The target is a winged helix-turn-helix transcriptional regulator from Streptomyces.

Target sequence: MRDPAESDAQRRARLARWPGLLHRRTHGRHRHDEQHRHDHSQDRFISHQCRYALRILRREWVTDILEVLAAGPIQYGALLQAVRDRTPDPQHPSEQRYIQDSVLNRTLNKLRDEALVLRDREERFPYHTTYRITVAGRQLLDALGPLASWSEQHQGL

Starting binder sequence: SDEERAEEILPDLDGNEKEDAAALLDAVRKGEATPEEVEAKLEDYESIAESYAESDDDDDREYDRRVANVLQAAIRNIRKAIQ

Here is the predicted structure of the unmutated complex.
């Protein structure tokens, strides 16, 4: 986390990321950590640091969609089918267990808003659309690897 | 005109649905597809709109219903424009 040899310039840049920290007199601390070897912004609670990502990931299908896109760019219809092929019971169409077009489209729109997914449309009719994962989306998916490992070990899988 | 009505609805859509409706309307204006080809695409979008209308997602039901209504209106106006 914090490099003991961190320069003053690096520390100032790190602290500037939270300008309000220096104005939070009601908390009773500030500036006294200027000589600290630790980056206060890097030492914030994991619950705060993960809140944004957890909000995204809690939506159903997000991880499934990102995993399908990690294999490469894919057209909408093939994406829909690939996500459906990952469900436990594709032979019993249940709205809870079988992603619908509305859910896929709404979820893709949200992932695009967060710059985790890109959409390319052909300029010539019939305007097929292709989805691809961004670097940020790949990084988010990769960050789940250790969590997946923990879950398997905890459940005895 | 029916094209003008379809274009007036576009600001009420967002994301993929807006882009798709706008692109299809552009194709109609440019004559880059036959009425039959446009109708086939409208049927695809109508299926998507029906999915939104039938959504029972508690968190997004009102949003999904609104998307369904606006998308269906855009489809109707584009369909009239190609007749």
């Amino acid at each position: 986390m914090r490099d003991p040899a961190e320069s003053d310039a690096q520390r100032r840049a790190r602290l500037a990321r939270w300008p309000g920290l220096l104005h939070r007199r009601t908390h009773g601390r500030h500036r006294h950590d200027e000589q600290h070897r630790h980056d206060h912004s890097q030492d914030r609670f994991i619950s705060h640091q993960c809140r944004y990502a957890l909000r995204i990931l809690r939506r159903e299908w997000v991880t499934d969609i990102l995993e399908v896109l990690a294999a490469g760019p894919i057209q909408y219809g093939a994406l829909l089918q690939a996500v459906r092929d990952r469900t436990p019971d594709p032979q019993h169409p249940s709205e809870q267990r079988y992603i619908q077009d509305s859910v896929l489209n709404r979820t893709l729109n949200k992932l695009r808003d967060e710059a985790l997914v890109l959409r390319d449309r052909e300029e010539r009719f019939p305007y097929h659309t292709t989805y691809r994962i961004t670097v940020a989306g790949r990084q988010l998916l990769d960050a789940l690897g250790p969590l997946a490992s923990w879950s398997e070990q905890h459940q005895g899988l | 005109s029916d094209e003008e009505r379809a274009e007036e609805i576009l600001p009420d859509l967002d994301g993929n649905e807006k882009e798709d409706a706008a692109a299809l309307l552009d194709a109609v204006r440019k004559g880059e597809a036959t009425p039959e080809e446009v109708e086939a695409k409208l049927e695809d979008y109508e299926s998507i709109a029906e999915s939104y209308a039938e959504s029972d997602d508690d968190d997004d039901r009102e949003y999904d219903r609104r998307v369904a209504n606006v998308l269906q209106a855009a489809i109707r106006n584009i369909r009239k424009a190609i007749q």

All structures and binding outcomes here are computed predictions, not assay measurements.

## Variant 1

In the model, does N16H + E17S + A33I tighten or loosen the complex?

Result: It loosens the predicted complex greatly, so the starting binder remains the working design. Binder Asn16, on helix 2, originally hydrogen-bonds to target Asn109, Arg112, Arg119 and Tyr131. Binder Glu17 also bonds to Asn109, and loop residue Ala33 rests on target Phe125. The variant cannot be placed reliably, perhaps because histidine's ring fits poorly into the amide's network.

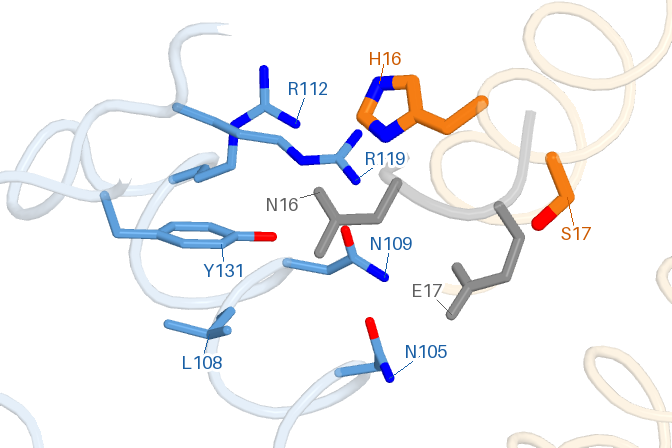
N16H + E17S overlaid on the earlier pose near target Asn109 and Arg112, with old side chains gray, new ones orange and target residues blue. These views use one predicted model apiece and draw its polar contacts as dashes; the description keeps to bonds found in a majority of the models.

## Variant 2

What happens to predicted affinity when L10I + P11K + D14S is introduced?

Result: Predicted affinity rises, and this becomes the working design. These binder positions, in helix 1 and the following loop, make no lasting target contact before or after, so contacts do not explain the gain.

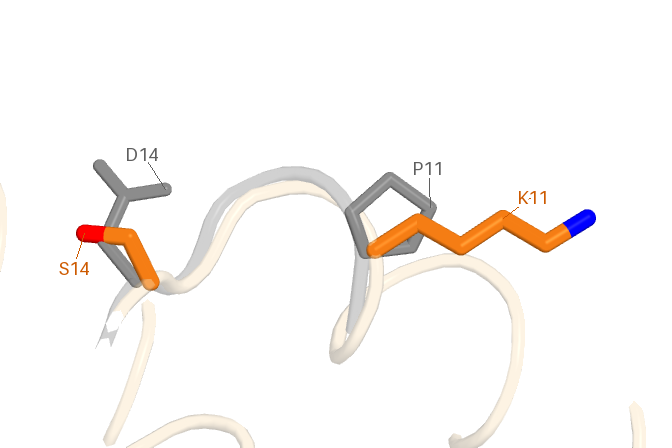
P11K + D14S, with no target residue close enough to draw.

## Variant 3

True or false: D60P + Y63F is predicted to bind less tightly than the working design.

Result: True, much less tightly. Binder loop residue Asp60 forms salt bridges with target Arg59 and Arg106, whereas proline only packs against Arg106. Binder Phe63, on helix 4, preserves tyrosine's packing on Arg106, but binder Asn16 loses a hydrogen bond to target Asn109. The missing negative charge is a plausible cause.

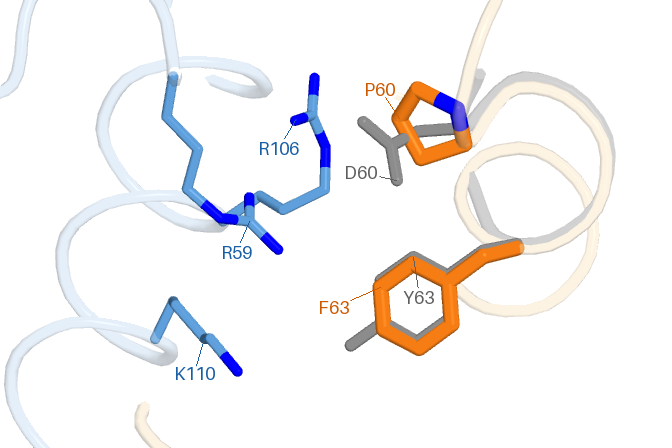
D60P + Y63F beside target Arg59 and Arg106.

## Variant 4

Is E17Q + D20E + D60S worth pursuing for binding?

Result: No, predicted binding is far worse. In the working design, binder Glu17 bonds to target Asn109, Asp20 pairs with target Arg119, and Asp60 with target Arg59 and Arg106. No dependable pose emerges. Removing two negative charges may weaken attraction to this arginine-rich surface.

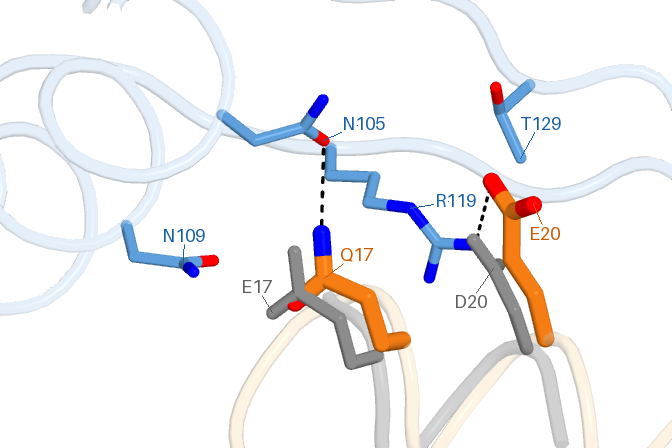
E17Q + D20E near target Asn109 and Arg119.

## Variant 5

Does E32K + I48L tighten or loosen the modelled complex?

Result: It tightens the modelled complex, and both mutations join the working design. On binder helix 3, Ile48 packs against target Asp101, while leucine also reaches target Asn105. Binder loop residue Glu32 hydrogen-bonds to target Tyr127, which lysine only grazes, along with Phe125. Leucine's different branching may improve the fit, though neither mutation is tested alone.

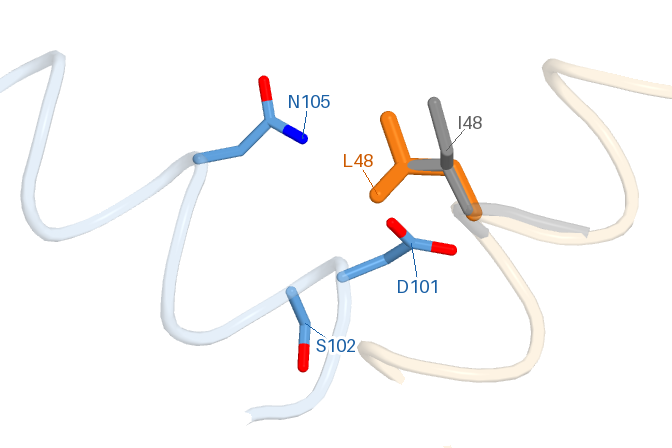
I48L beside target Asp101, Ser102 and Asn105.

## Variant 6

How does predicted affinity respond to K32L + L48V + Y52R?

Result: Predicted affinity falls sharply. Binder Leu32, like lysine, only brushes the target, and the shorter Val48 loses leucine's packing. Binder Arg52 retains tyrosine's contact with target Ser102 but brings positive charge near target Arg106. Binder Ser51 also loses its hydrogen bonds and packing with Ser102. Poorer packing and repulsion probably both contribute.

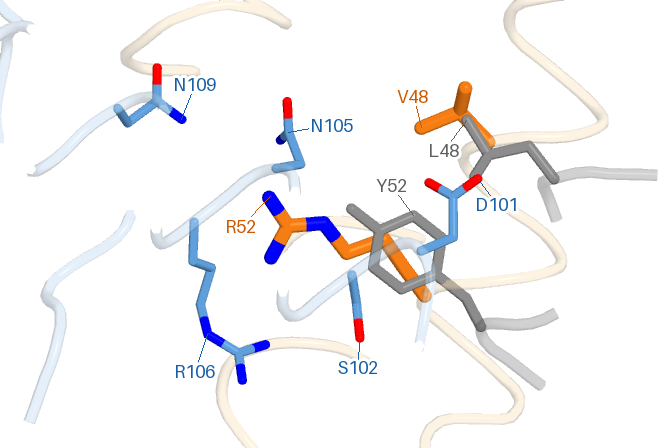
L48V + Y52R near target Asp101, Ser102 and Arg106.

## Variant 7

True or false: A27M + K41Y weakens predicted binding.

Result: True, predicted binding is weaker. On helix 3, binder Tyr41 keeps lysine's contacts with target Phe125 and Pro126 and adds Tyr127. On helix 2, however, binder Met27 touches only Tyr127, where alanine also meets Phe125. Binder Ala23 and Leu24 lose their packing too, suggesting that the added bulk pushes helix 2 away from this target loop.

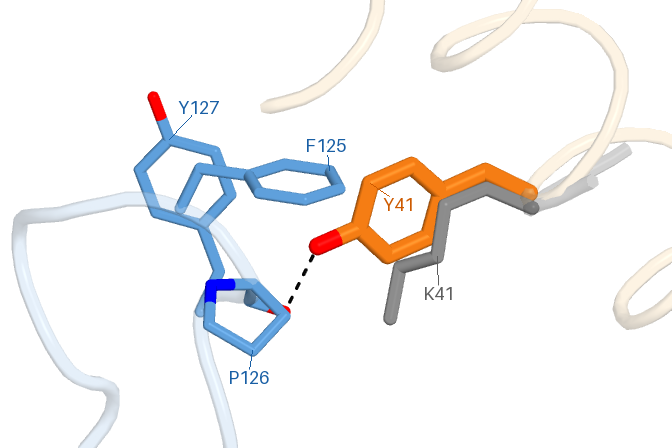
K41Y against target Phe125, Pro126 and Tyr127.

## Variant 8

Does the model make E17S + E19P worth pursuing?

Result: No, it is predicted to bind far worse. Binder Glu17's bond to target Asn109 disappears, as do Glu19's salt bridges with target Arg112 and Arg119. The binder shifts: its Tyr52 gains a hydrogen bond to target Asn105, while its Asn16 loses one. Besides removing charge, proline may distort helix 2.

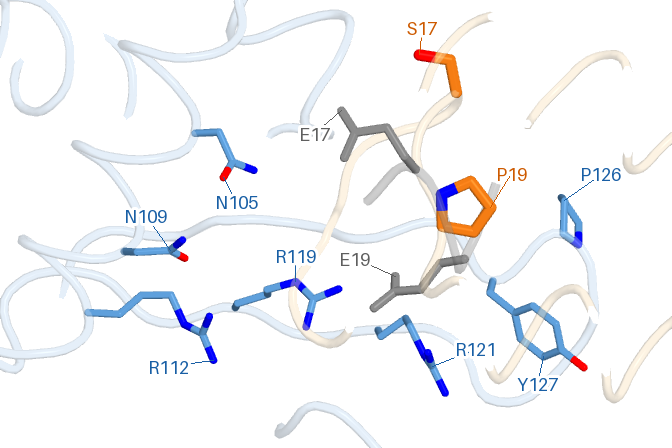
E17S + E19P near target Asn109, Arg112 and Arg119.

## Variant 9

Is the modelled complex tighter or looser with E17D + E19P + A33I?

Result: The modelled complex is much looser, with no trustworthy pose. Binder Asp17 retains glutamate's charge, but Pro19 again removes the partner of target Arg112 and Arg119. Isoleucine may also crowd binder Ala33's place against target Phe125.

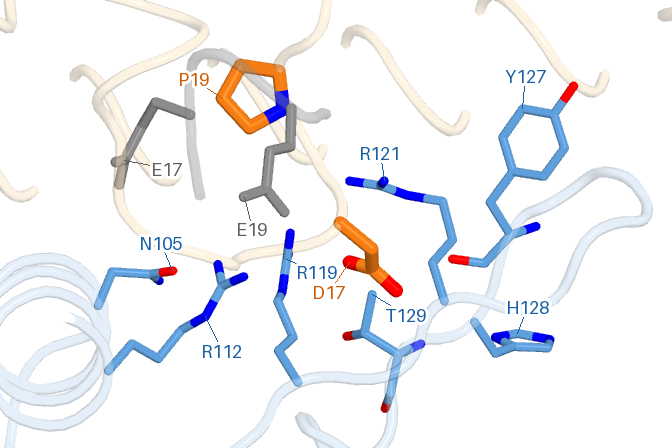
E17D + E19P overlaid on the earlier pose near target Arg112 and Arg119.

## Variant 10

What does D20H + A27L + L48R do to predicted affinity?

Result: Predicted affinity drops steeply, and the binder's position becomes uncertain. Histidine replaces binder Asp20, which pairs with target Arg119 and Arg121. Binder Ala27 gains bulk beside target Phe125, and Leu48's packing site receives a long, charged side chain. Any of these could be responsible.

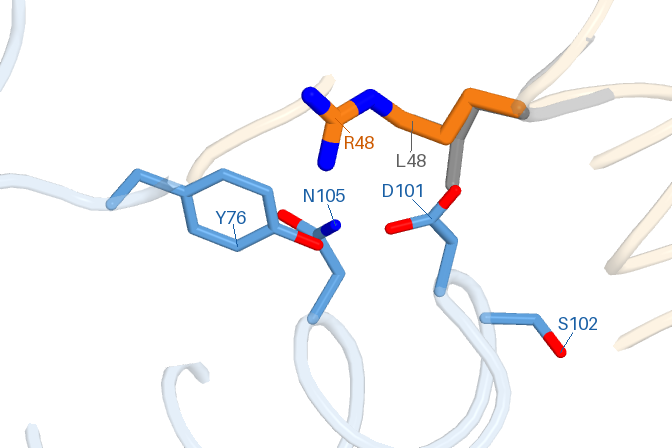
L48R overlaid on the earlier pose near target Asp101 and Asn105.

## Variant 11

True or false: E19Y + E37K + Y52W is expected to bind less tightly than the working design.

Result: True, by a wide margin, and no reliable pose is found. Tyrosine cannot reproduce binder Glu19's salt bridges. Binder Glu37, against target Phe125, reverses charge, and Tyr52, against target Ser102, grows larger. Lost attraction and crowding may combine.

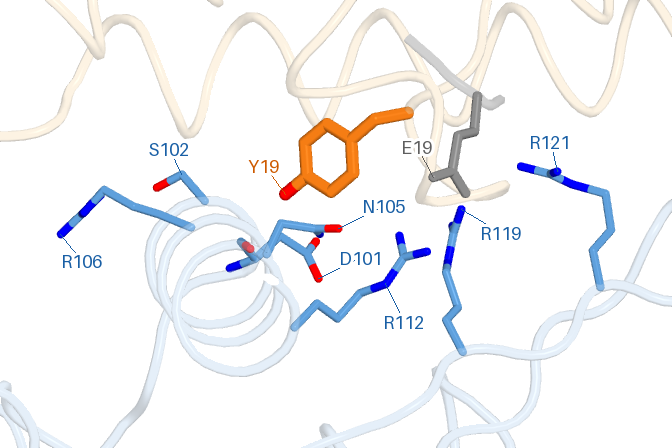
E19Y overlaid on the earlier pose near target Arg112, Arg119 and Arg121.

## Variant 12

Is E19R + D64V a promising route to better binding?

Result: No, computed binding is far worse, without a settled pose. Binder Arg19 would place positive charge where glutamate pairs with target Arg112 and Arg119, probably causing repulsion. On helix 4, valine cannot replace binder Asp64's salt bridge with target Arg106.

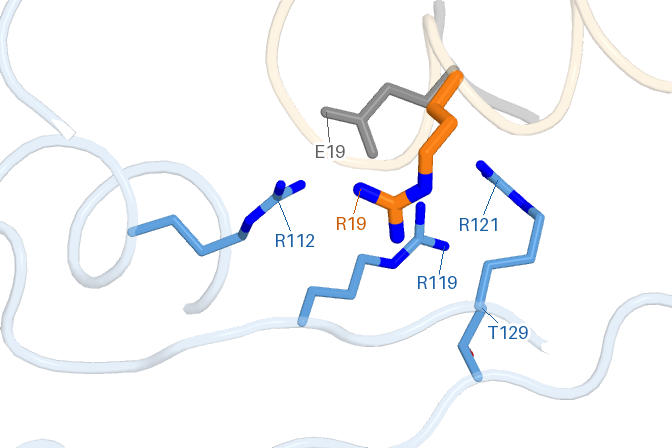
E19R overlaid on the earlier pose near target Arg112 and Arg119.

## Variant 13

Does G15F + D64S tighten or loosen the predicted complex?

Result: It loosens the predicted complex greatly, leaving the pose unresolved. Binder loop residue Gly15 only skims target Asn109 and Arg112, but phenylalanine could crowd them or restrict the backbone. Binder Ser64, though polar, lacks aspartate's charge for pairing with target Arg106.

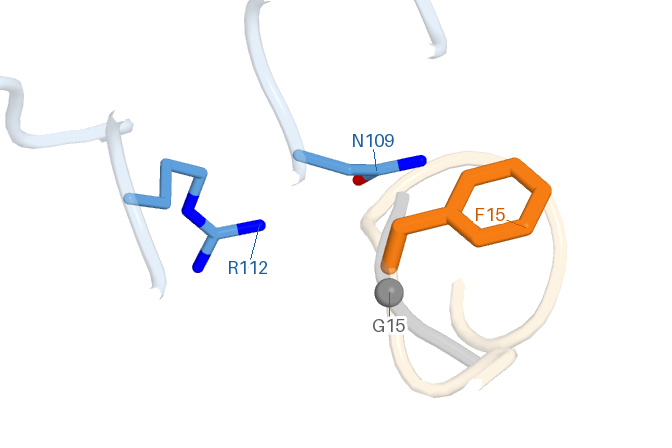
G15F overlaid on the earlier pose near target Asn109 and Arg112.

## Variant 14

Where does predicted affinity go with N16Y + D20A + A33Y?

Result: Predicted affinity falls a long way, and no convincing pose remains. Tyrosine may be too large for binder Asn16's place among target Asn105, Asn109, Arg112 and Tyr131. Binder Ala20 cannot form aspartate's salt bridges, and Tyr33 adds bulk where alanine meets target Phe125.

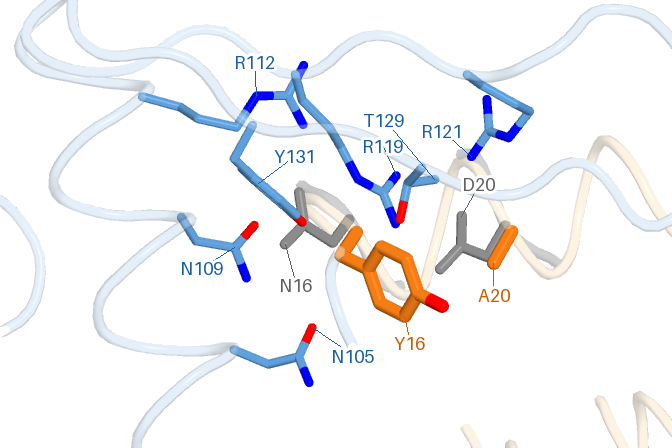
N16Y + D20A overlaid on the earlier pose near target Asn109, Arg119 and Tyr131.

## Variant 15

True or false: E19Q + D20I + A27L lowers predicted affinity.

Result: True, severely, and the binder cannot be confidently positioned. Neutralizing binder Glu19 and Asp20 removes the acids facing target Arg112, Arg119 and Arg121, a likely cause. Binder Leu27 may also crowd target Phe125 and Tyr127.

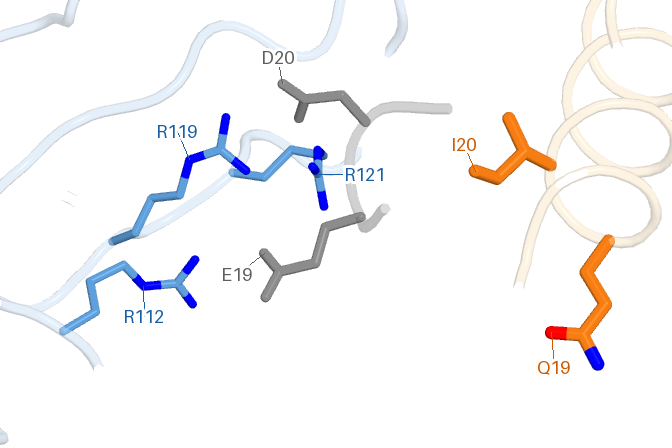
E19Q + D20I overlaid on the earlier pose near target Arg112, Arg119 and Arg121.

## Variant 16

Is N16S + Y52L + D64P worth taking further?

Result: No, modelled binding is far worse, with no clear pose. Serine may be too short to maintain binder Asn16's hydrogen bonds. Leucine replaces binder Tyr52's ring against target Ser102, while proline removes binder Asp64's charge beside target Arg106 and may disrupt helix 4.

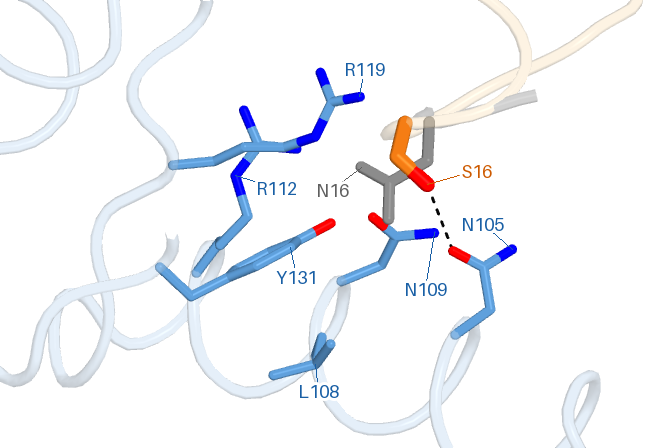
N16S near target Asn109, Arg112 and Tyr131.

## Variant 17

In the model, does E17N + D20E tighten or loosen the complex?

Result: It loosens the predicted complex greatly. Binder Asn17 bonds to target Asn105 instead of Asn109, and Glu20 keeps aspartate's salt bridge with target Arg119 but loses Arg121. Binder Tyr52 gains contact with Asn105, while binder Asn16 loses its bond there and Lys41 leaves target Phe125. Side-chain length apparently matters alongside charge.

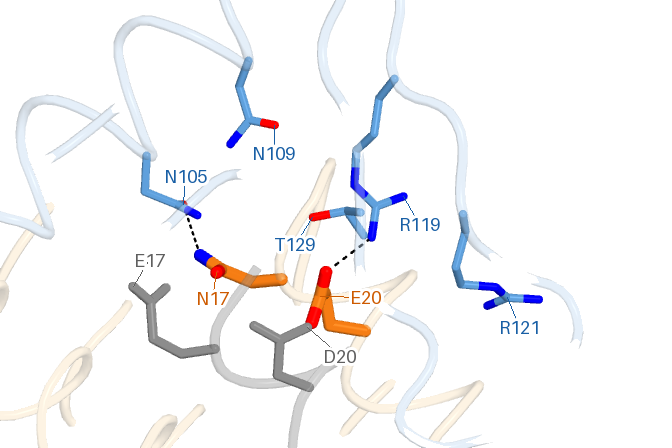
E17N + D20E near target Asn105, Asn109, Arg119 and Arg121.

## What the predictions favor

The best design is variant 5, carrying L10I + P11K + D14S + E32K + I48L. It has a confidently modelled interface and is predicted to bind far better than the starting binder.

Final binder sequence: SDEERAEEIIKDLSGNEKEDAAALLDAVRKGKATPEEVEAKLEDYESLAESYAESDDDDDREYDRRVANVLQAAIRNIRKAIQ

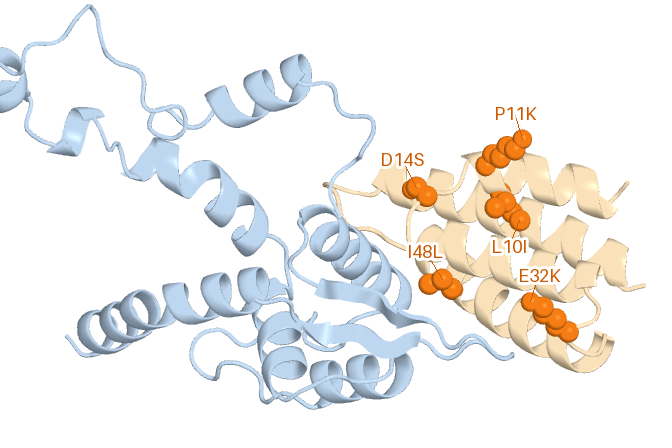
The final complex, with the target pale blue, the binder pale orange and changed side chains as orange spheres.

Every variant combines mutations, so preferences at single positions are inferences. The predictions favor acids facing the target's arginines: binder Glu19 and Asp20 for Arg112, Arg119 and Arg121, and binder Asp57, Asp60 and Asp64 for Arg106, with Asp60 also reaching Arg59. They favor well-fitted hydrogen bonding, from binder Asn16 and Glu17 around target Asn109 and from binder Ser51 to target Ser102.

For packing, they favor binder Leu48 against target Asp101 and Asn105, and binder Tyr52 against target Ser102. Around the target's Phe125 to Tyr127 loop, they favor small alanines at binder positions 23, 27 and 33, alongside Leu24 and Lys41. They disfavor neutralizing or reversing the interface acids, replacing Asn16, putting proline at contact positions and adding bulk against that loop.